# Side-chain replacements in a minibinder for a DUF4440 protein

The target is a DUF4440 domain-containing protein from Actinomycetes.

Target sequence: MADDGTEAELIALAAAWAEAIVANDAARIAAFVTEDWVLVSESGVSPGHEFLAMVGSAELTHSAMTAVGETRVRVWGDTAVLTARITNTAHYRGRRFDADEWTTDVFVRRDGRWRCAVSHYSRADDRALGPTSSLRGDVAATSAGLLSPERPRRPP

Starting minibinder: SRRRRRRLYNEAIRRLRALISENPNSSAARFLLRLLERSGVDAFSESSLEDIIAFIESLEESQ

Structure prediction before any mutation:
């Protein structure tokens, strides 16, 4: 199992990675991730090189990225999983996107270096109060006025 | 109004999904969809959603 030094190293690494993102420096960001890094969200699996290209072209910028509370770290040999709640502000082609997400990052150690291979995001939404608060439904419109079980959201 | 924001947000999602279905290689549409979903409806004003809809229209026209 990891010692306190490995956990501290990974926490410091995650902070430096966030600083690189807010510096909007694609080359610095690339040093924290594997070449086959992927980002996973509700919309599916996105290639990490697409993110890096958007940063490099300045189509995507971040002006804030902040951990809320503690980062949890688990280490098994050359694999580590970091979990944190992260808020961020991004601009894509000048349009602002704010996010508040539970983030899970899977790091692998190769040649003495930890790099993130997979990042998974789950939006922290108005249901953050716990499983029963999901009875508040969509936007707490009311569980009664609800989500009206007869009104499914329409996919494309 | 809050109801109008939800309609605009849901419309943006639907139109982006249609764009992606018609052109699976549209990285702009996929990236914009990801950003919208990660932020959620409450992160936007009506005017910012109207601007996002106009951007989606420009993507639709460039196909």
């Amino acid at each position: 199992m990891a010692d306190d030094g490995t956990e501290a190293e990974l926490i410091a690494l995650a902070a430096a990675w966030a600083e690189a993102i807010v510096a909007n420096d694609a080359a610095r960001i690339a040093a924290f991730v594997t070449e086959d890094w992927v980002l996973v969200s509700e919309s599916g699996v996105s290639p990490g090189h697409e993110f890096l290209a958007m940063v490099g072209s300045a189509e995507l910028t971040h002006s804030a990225m902040t951990a809320v509370g503690e980062t949890r770290v688990r280490v098994w040999g050359d694999t580590a999983v970091l979990t944190a709640r992260i808020t961020n502000t991004a601009h894509y082609r000048g349009r602002r996107f704010d996010a508040d997400e539970w983030t899970t990052d899977v790091f692998v150690r190769r040649d003495g270096r930890w790099r993130c291979a997979v990042s998974h995001y789950s939006r922290a939404d108005d249901r953050a109060l716990g499983p029963t608060s999901s009875l508040r439904g969509d936007v707490a419109a009311t569980s009664a006025g609800l989500l009206s079980p007869e009104r499914p959201r329409r996919p494309p | 109004s809050r109801r109008r924001r939800r309609r605009l947000y849901n419309e943006a999602i639907r139109r982006l999904r249609a764009l992606i279905s018609e052109n699976p290689n549209s990285s702009a549409a996929r990236f914009l969809l990801r950003l919208l979903e990660r932020s959620g409806v409450d992160a936007f004003s009506e005017s910012s959603l109207e601007d996002i809809i106009a951007f989606i229209e420009s993507l639709e026209e460039s196909q």

No experiments stand behind these structures and binding outcomes; all are computed predictions.

## 1. E37V and I52R

A colleague expects the E37V, I52R variant to bind more poorly than the starting design. Do the predictions agree?

Prediction: Yes, far more poorly, so the starting design remains the running best. Binder E37, in helix 2, lies near the like-charged target E42 and makes a backbone hydrogen bond with target R123. Binder I52, in helix 3, rests against target F97. The variant has no reliable modelled placement. Putting charged arginine against an aromatic ring may cost more than valine saves in repulsion.

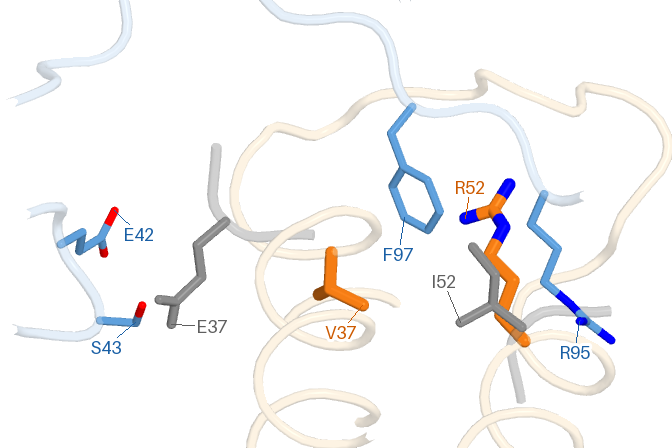
E37V and I52R overlaid on the earlier pose near target E42, S43, R95 and F97, with old side chains gray, new ones orange and target residues blue. Here and below, any dashes link polar atoms that lie close in one sampled model; only those that persist from model to model count as bonds in the text.

## 2. I52L and F55R

Which way does predicted affinity move with I52L and F55R?

Prediction: Sharply downward, and neither is kept. In binder helix 3, I52 meets target F97, while F55 lies against target Y92, R93 and R95. The new contacts are uncertain because the variant cannot be placed with confidence. Arginine plausibly repels the two target arginines, although leucine's different branching could also matter.

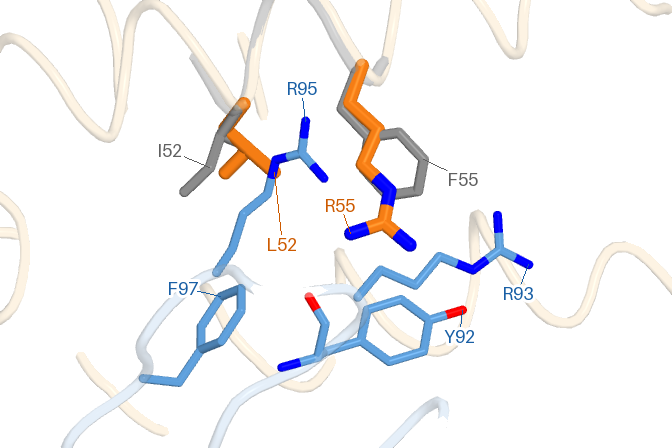
F55R and I52L overlaid on the earlier pose beside target Y92, R93, R95 and F97.

## 3. S39H and F55E

Should S39H with F55E be considered a predicted gain-of-binding variant?

Prediction: No, it loses heavily and is dropped. Binder S39, in helix 2, hydrogen-bonds to the backbone of target D98, and binder F55 covers target Y92, R93 and R95. No dependable pose emerges afterward. Histidine may be too bulky for serine's place beside the backbone, and glutamate gives up a ring, even though its charge would seem to suit the arginines.

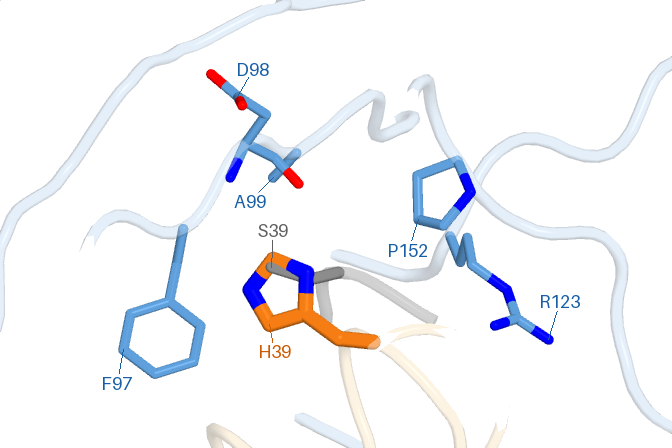
S39H with target F97, D98, A99 and R123.

## 4. F44D and F55V

Is the F44D, F55V variant expected to bind better, worse or the same as the running best?

Prediction: Far worse, so it is set aside. Binder loop residue F44 leans on target F97, whereas aspartate only grazes target R96. Valine reduces binder F55's contacts to a light touch on target R93. Binder S27 and E37 gain contacts with target E50 and S43, respectively, but these apparently cannot offset the lost aromatic packing.

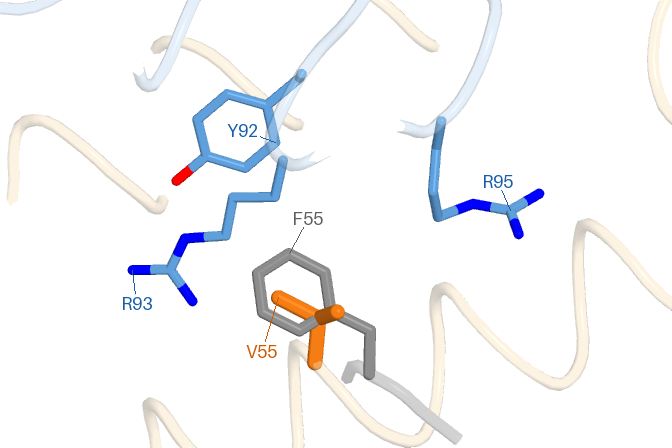
F55V with target Y92, R93 and R95.

## 5. R2E and F31M

Would R2E with F31M be a gain or a loss for predicted binding?

Prediction: A large loss, and the running best is unchanged. Binder R2, in helix 1, has no lasting target contact, while F31, in helix 2, nestles against target M54, L60 and Y92. The variant's position on the target is unresolved. Trading a broad ring for flexible methionine on this nonpolar patch seems the likelier cause, though the charge reversal is not tested separately.

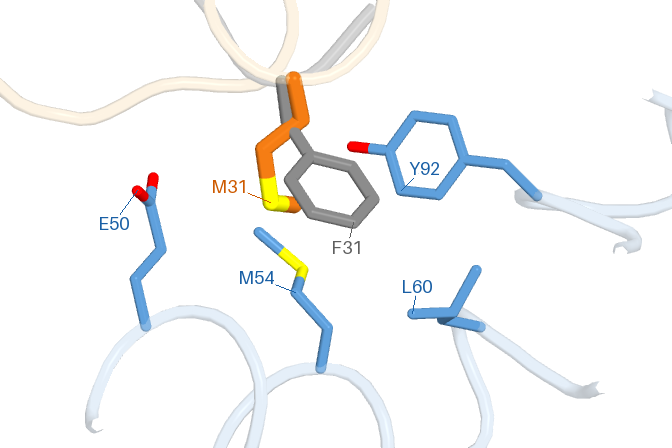
F31M overlaid on the earlier pose near target E50, M54, L60 and Y92.

## 6. R34H and D51E

In which direction do R34H and D51E push computed binding?

Prediction: Downward, so both are discarded. Binder R34, in helix 2, sits against target S46, while histidine only brushes target S41 and S43. In helix 3, lengthening binder D51 to glutamate preserves the charge but loses the salt bridge to target R95. Binder L32 also loses target Y92. Together these losses seem to outweigh a new salt bridge between binder D42 and target R127.

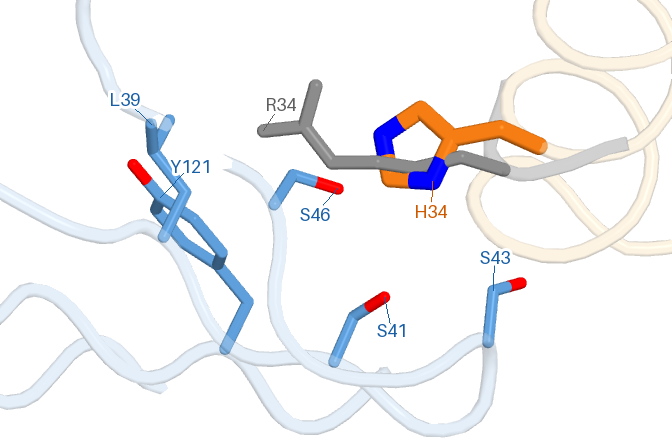
R34H with target L39, S41, S43, S46 and Y121.

## 7. F31W and L36I

Is a colleague justified in expecting F31W with L36I to bind more poorly than the running best?

Prediction: No, it binds far more strongly and becomes the running best. Binder F31 contacts target M54, L60 and Y92; tryptophan instead spans target S46, E50, F51 and M54 and hydrogen-bonds to E50. Its larger ring, which carries an NH donor, plausibly suits this partly nonpolar, partly acidic patch. Also in helix 2, isoleucine loosens binder L36's contact with target F97. The contacts point toward tryptophan, but the gain belongs to the pair.

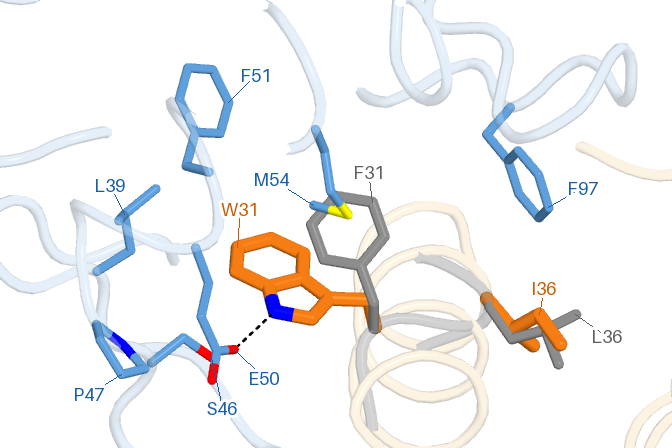
F31W and L36I with target S46, E50, F51, M54 and F97.

## 8. R34F and S48Q

Where does predicted affinity go with R34F and S48Q?

Prediction: Upward, and both join the running best. Binder R34 contacts and hydrogen-bonds to target S46, whereas phenylalanine settles against target L39 and S41, suggesting that a nonpolar side chain suits this spot. In helix 3, binder S48 has no persistent contact, and glutamine just reaches target R96. Binder E37 also gains packing against target E42. The share due to each replacement is unknown.

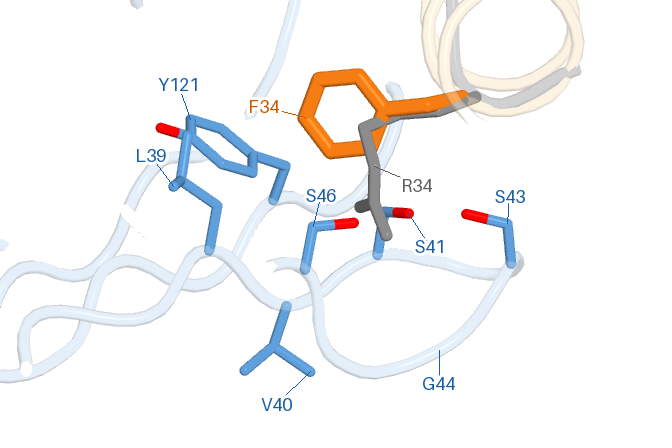
R34F with target L39, S41, S43, S46 and Y121.

## 9. I36V and F55L

Does I36V with F55L count as a gain-of-binding variant in the predictions?

Prediction: No, binding is about neutral, and neither is adopted. At binder position 36, valine skims target F97 as isoleucine does. Leucine preserves binder F55's contacts with target Y92, R93 and R95, so a ring seems unnecessary there. Binder W31 gains target L39, while binder D51 loses its salt bridge to target R95.

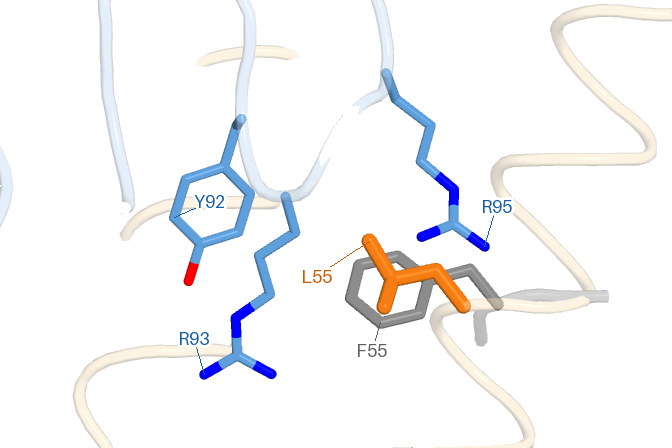
F55L with target Y92, R93 and R95.

## 10. L32V and F44Y

Is modelled binding better, worse or the same with L32V and F44Y?

Prediction: Much worse, and the running best stands. Binder L32, in helix 2, and loop residue F44 both press against target F97. Their replacements do too, and valine adds target Y92. Elsewhere, binder E37 loses its packing against target S43 and its backbone bond with R123, and binder R38 loses target S41. Binder Y9 and L35 gain target R123 and L60, respectively. Helix 2 may sit differently, but the contacts at the replaced positions do not explain so large a drop.

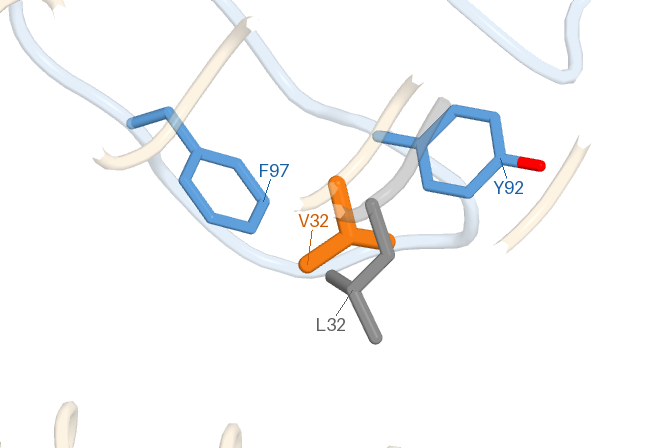
L32V with target Y92 and F97.

## 11. A28P and F55Y

Would A28P with F55Y bring a computed gain or loss in binding?

Prediction: Neither to speak of, so they are not carried forward. Binder A28, in helix 2, lightly touches target Y92 and R93, and proline rests more fully on R93. At binder position 55, tyrosine keeps target R95 but exchanges packing against Y92 and R93 for a hydrogen bond to R93. These small trades may cancel.

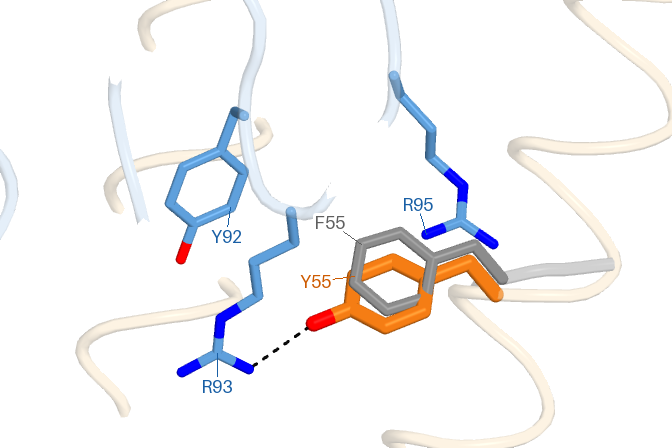
F55Y with target Y92, R93 and R95.

## 12. A43P and D51E

In which direction do A43P and D51E push predicted binding?

Prediction: It stays about level, and the running best is retained. In the binder's loop, proline firms up A43's faint contact with target D98. Binder E51 again fails to keep D51's salt bridge to target R95, while binder I36 gains packing with target F97 and binder D42 pairs with target R127. The lost bridge appears dispensable or compensated here, which casts suspicion on R34H in variant 6.

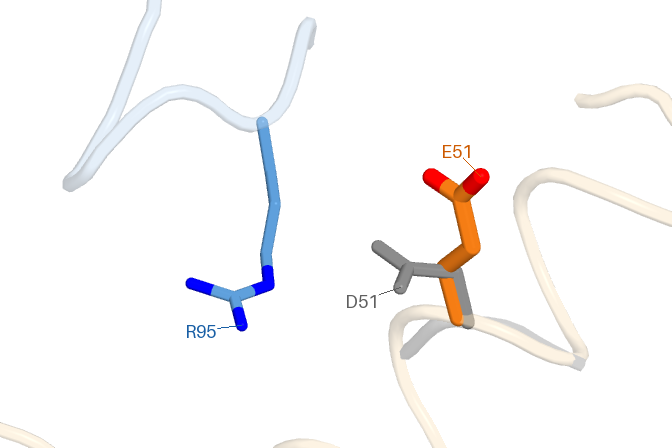
D51E with target R95.

## 13. R30L and S39Q

A colleague thinks R30L with S39Q should bind more poorly than the running best. Is that the computed result?

Prediction: Yes, by a wide margin, and both are dropped. In helix 2, binder R30 forms a salt bridge with target E50, and binder S39 bonds to the backbone of target D98. The variant yields no trustworthy arrangement. Leucine cannot form the salt bridge, and glutamine, like histidine earlier, may overfill serine's space. Either could be responsible.

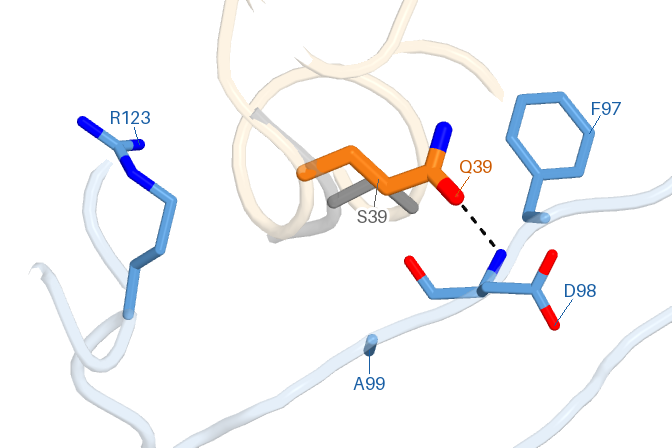
S39Q with target F97, D98, A99 and R123.

## 14. L35W and E37R

Which way does modelled affinity move with L35W and E37R?

Prediction: It hardly moves, so the running best stays. Binder L35, in helix 2, contacts target Y92 and F97, and tryptophan adds target F51, L60 and A90. At binder position 37, arginine turns the like-charge encounter with target E42 into a salt bridge and keeps the backbone bond with target R123. However, it loses target S43, and binder F55 loses target Y92. These losses may offset the added surface and better charge match.

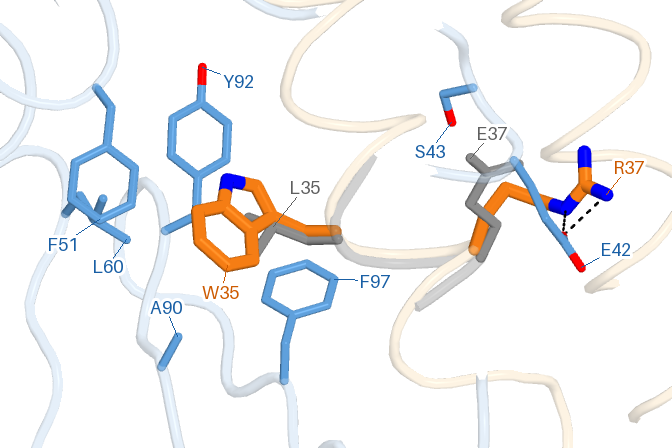
L35W and E37R with target E42, S43, F51, L60, A90, Y92 and F97.

## 15. F34M and I36A

Should F34M with I36A be classed as a predicted gain in binding?

Prediction: No, it is roughly neutral and is not kept. Methionine retains binder F34's contacts with target L39 and S41 and adds Y121, so a flexible nonpolar chain seems adequate. Alanine, like binder I36, only grazes target F97. Binder W31 gains target L39, while binder E37 and F55 lose packing against target S43 and Y92, respectively.

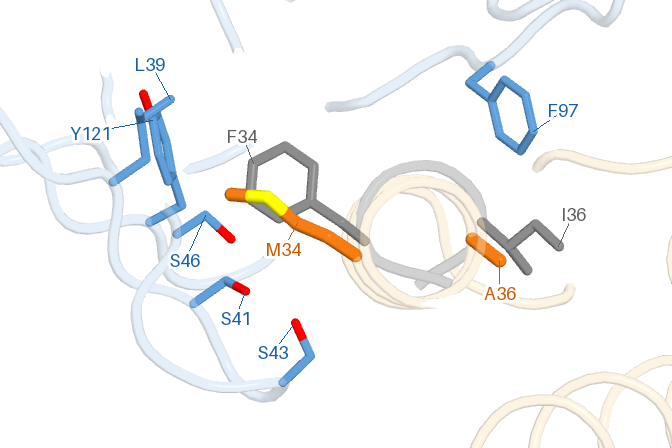
F34M and I36A with target L39, S41, F97 and Y121.

## 16. R38E and D51L

Is the R38E, D51L variant predicted to bind better, worse or the same as the running best?

Prediction: Far worse, so it is discarded. Binder R38, in helix 2, lies against target S41, E101 and Y121 and forms a salt bridge with E101. Binder D51 pairs with target R95. The variant has no convincing pose, and neither new side chain can supply the original charge pairing. Since other variants tolerate losing the D51 bridge, repulsion between binder E38 and target E101 is the likelier explanation.

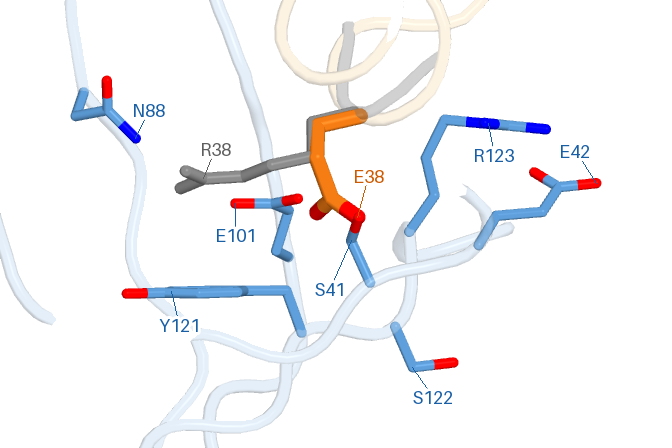
R38E overlaid on the earlier pose near target S41, E101, Y121 and R123.

## 17. I36L and F55A

Would I36L with F55A be a gain or a loss for modelled binding?

Prediction: Neither; binding is comparable and the running best holds. Leucine, like binder I36, makes only glancing contact with target F97. Alanine keeps binder F55's contact with target R95 but gives up Y92 and R93, and binder R2 approaches the like-charged target R127. Bulk at position 55 seems unnecessary in this background. Restoring L36 without an evident cost also suggests that W31 drives the gain in variant 7.

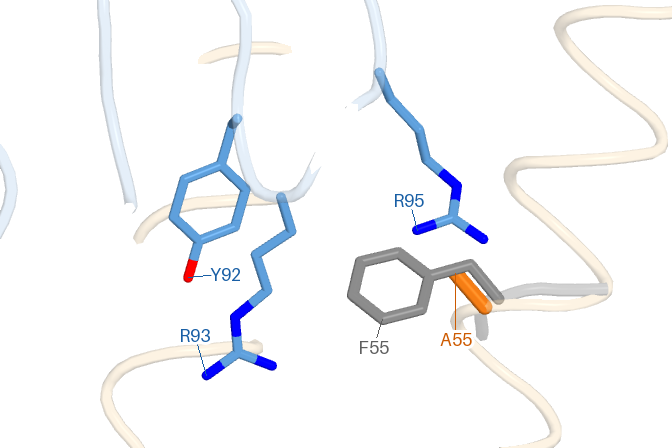
F55A with target Y92, R93 and R95.

## 18. A28V and F34L

In which direction do A28V and F34L push expected binding?

Prediction: Nowhere appreciable, and neither is adopted. Valine turns binder A28's light touch on target R93 into packing. Leucine gives up binder F34's fit against target L39 and S41, merely brushing S41, S43 and S46. Binder E37 loses packing with target S43, and binder F55 with target Y92 and R93. The contacts do not explain why predicted binding holds up.

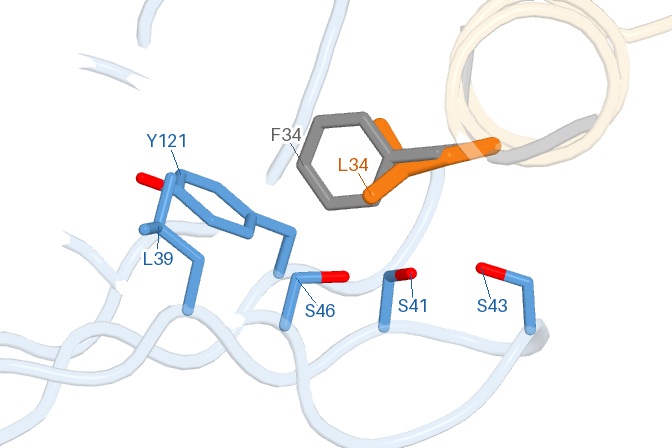
F34L with target L39, S41, S43, S46 and Y121.

## The overall best and what the target favors

The overall best is variant 8, which carries F31W, R34F, L36I and S48Q. It is predicted to bind far better than the starting design, with a confidently modelled interface.

Final minibinder: SRRRRRRLYNEAIRRLRALISENPNSSAARWLLFLIERSGVDAFSESQLEDIIAFIESLEESQ

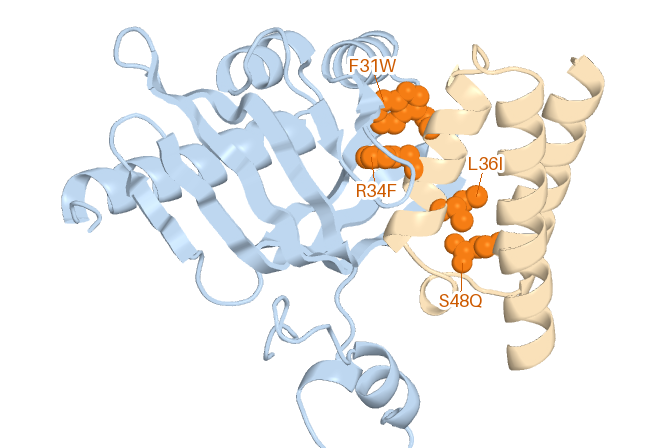
The whole final complex, with the target pale blue, the binder pale orange and side chains that differ from the start as orange spheres.

The predictions favor an interface carried mainly by binder helix 2, although every variant pairs two replacements, so individual preferences are inferences. Binder position 31 favors tryptophan, which in the final model covers target S46, E50, F51, M54 and Y92 and hydrogen-bonds to E50. Binder position 34, near target L39 and S41, favors a nonpolar side chain, with phenylalanine, methionine and leucine faring similarly.

Binder L32, L35, F44 and I52 form a hydrophobic cluster around target F97. Position 35 accepts tryptophan, but every variant altering one of the other three fares far worse, even with conservative replacements. The polar contacts worth preserving are binder R30 with target E50, binder R38 with target E101, and the small binder S39 with the backbone of target D98.

Binder positions 28, 36, 43 and 55 look more permissive once W31 and F34 are present, and the binder's D51 salt bridge appears optional. The predictions argue against an acid at binder position 38 or 44, bulk at 39, loss of the ring at 31, and charge at 52 or 55. Extra contacts alone do not ensure stronger predicted binding.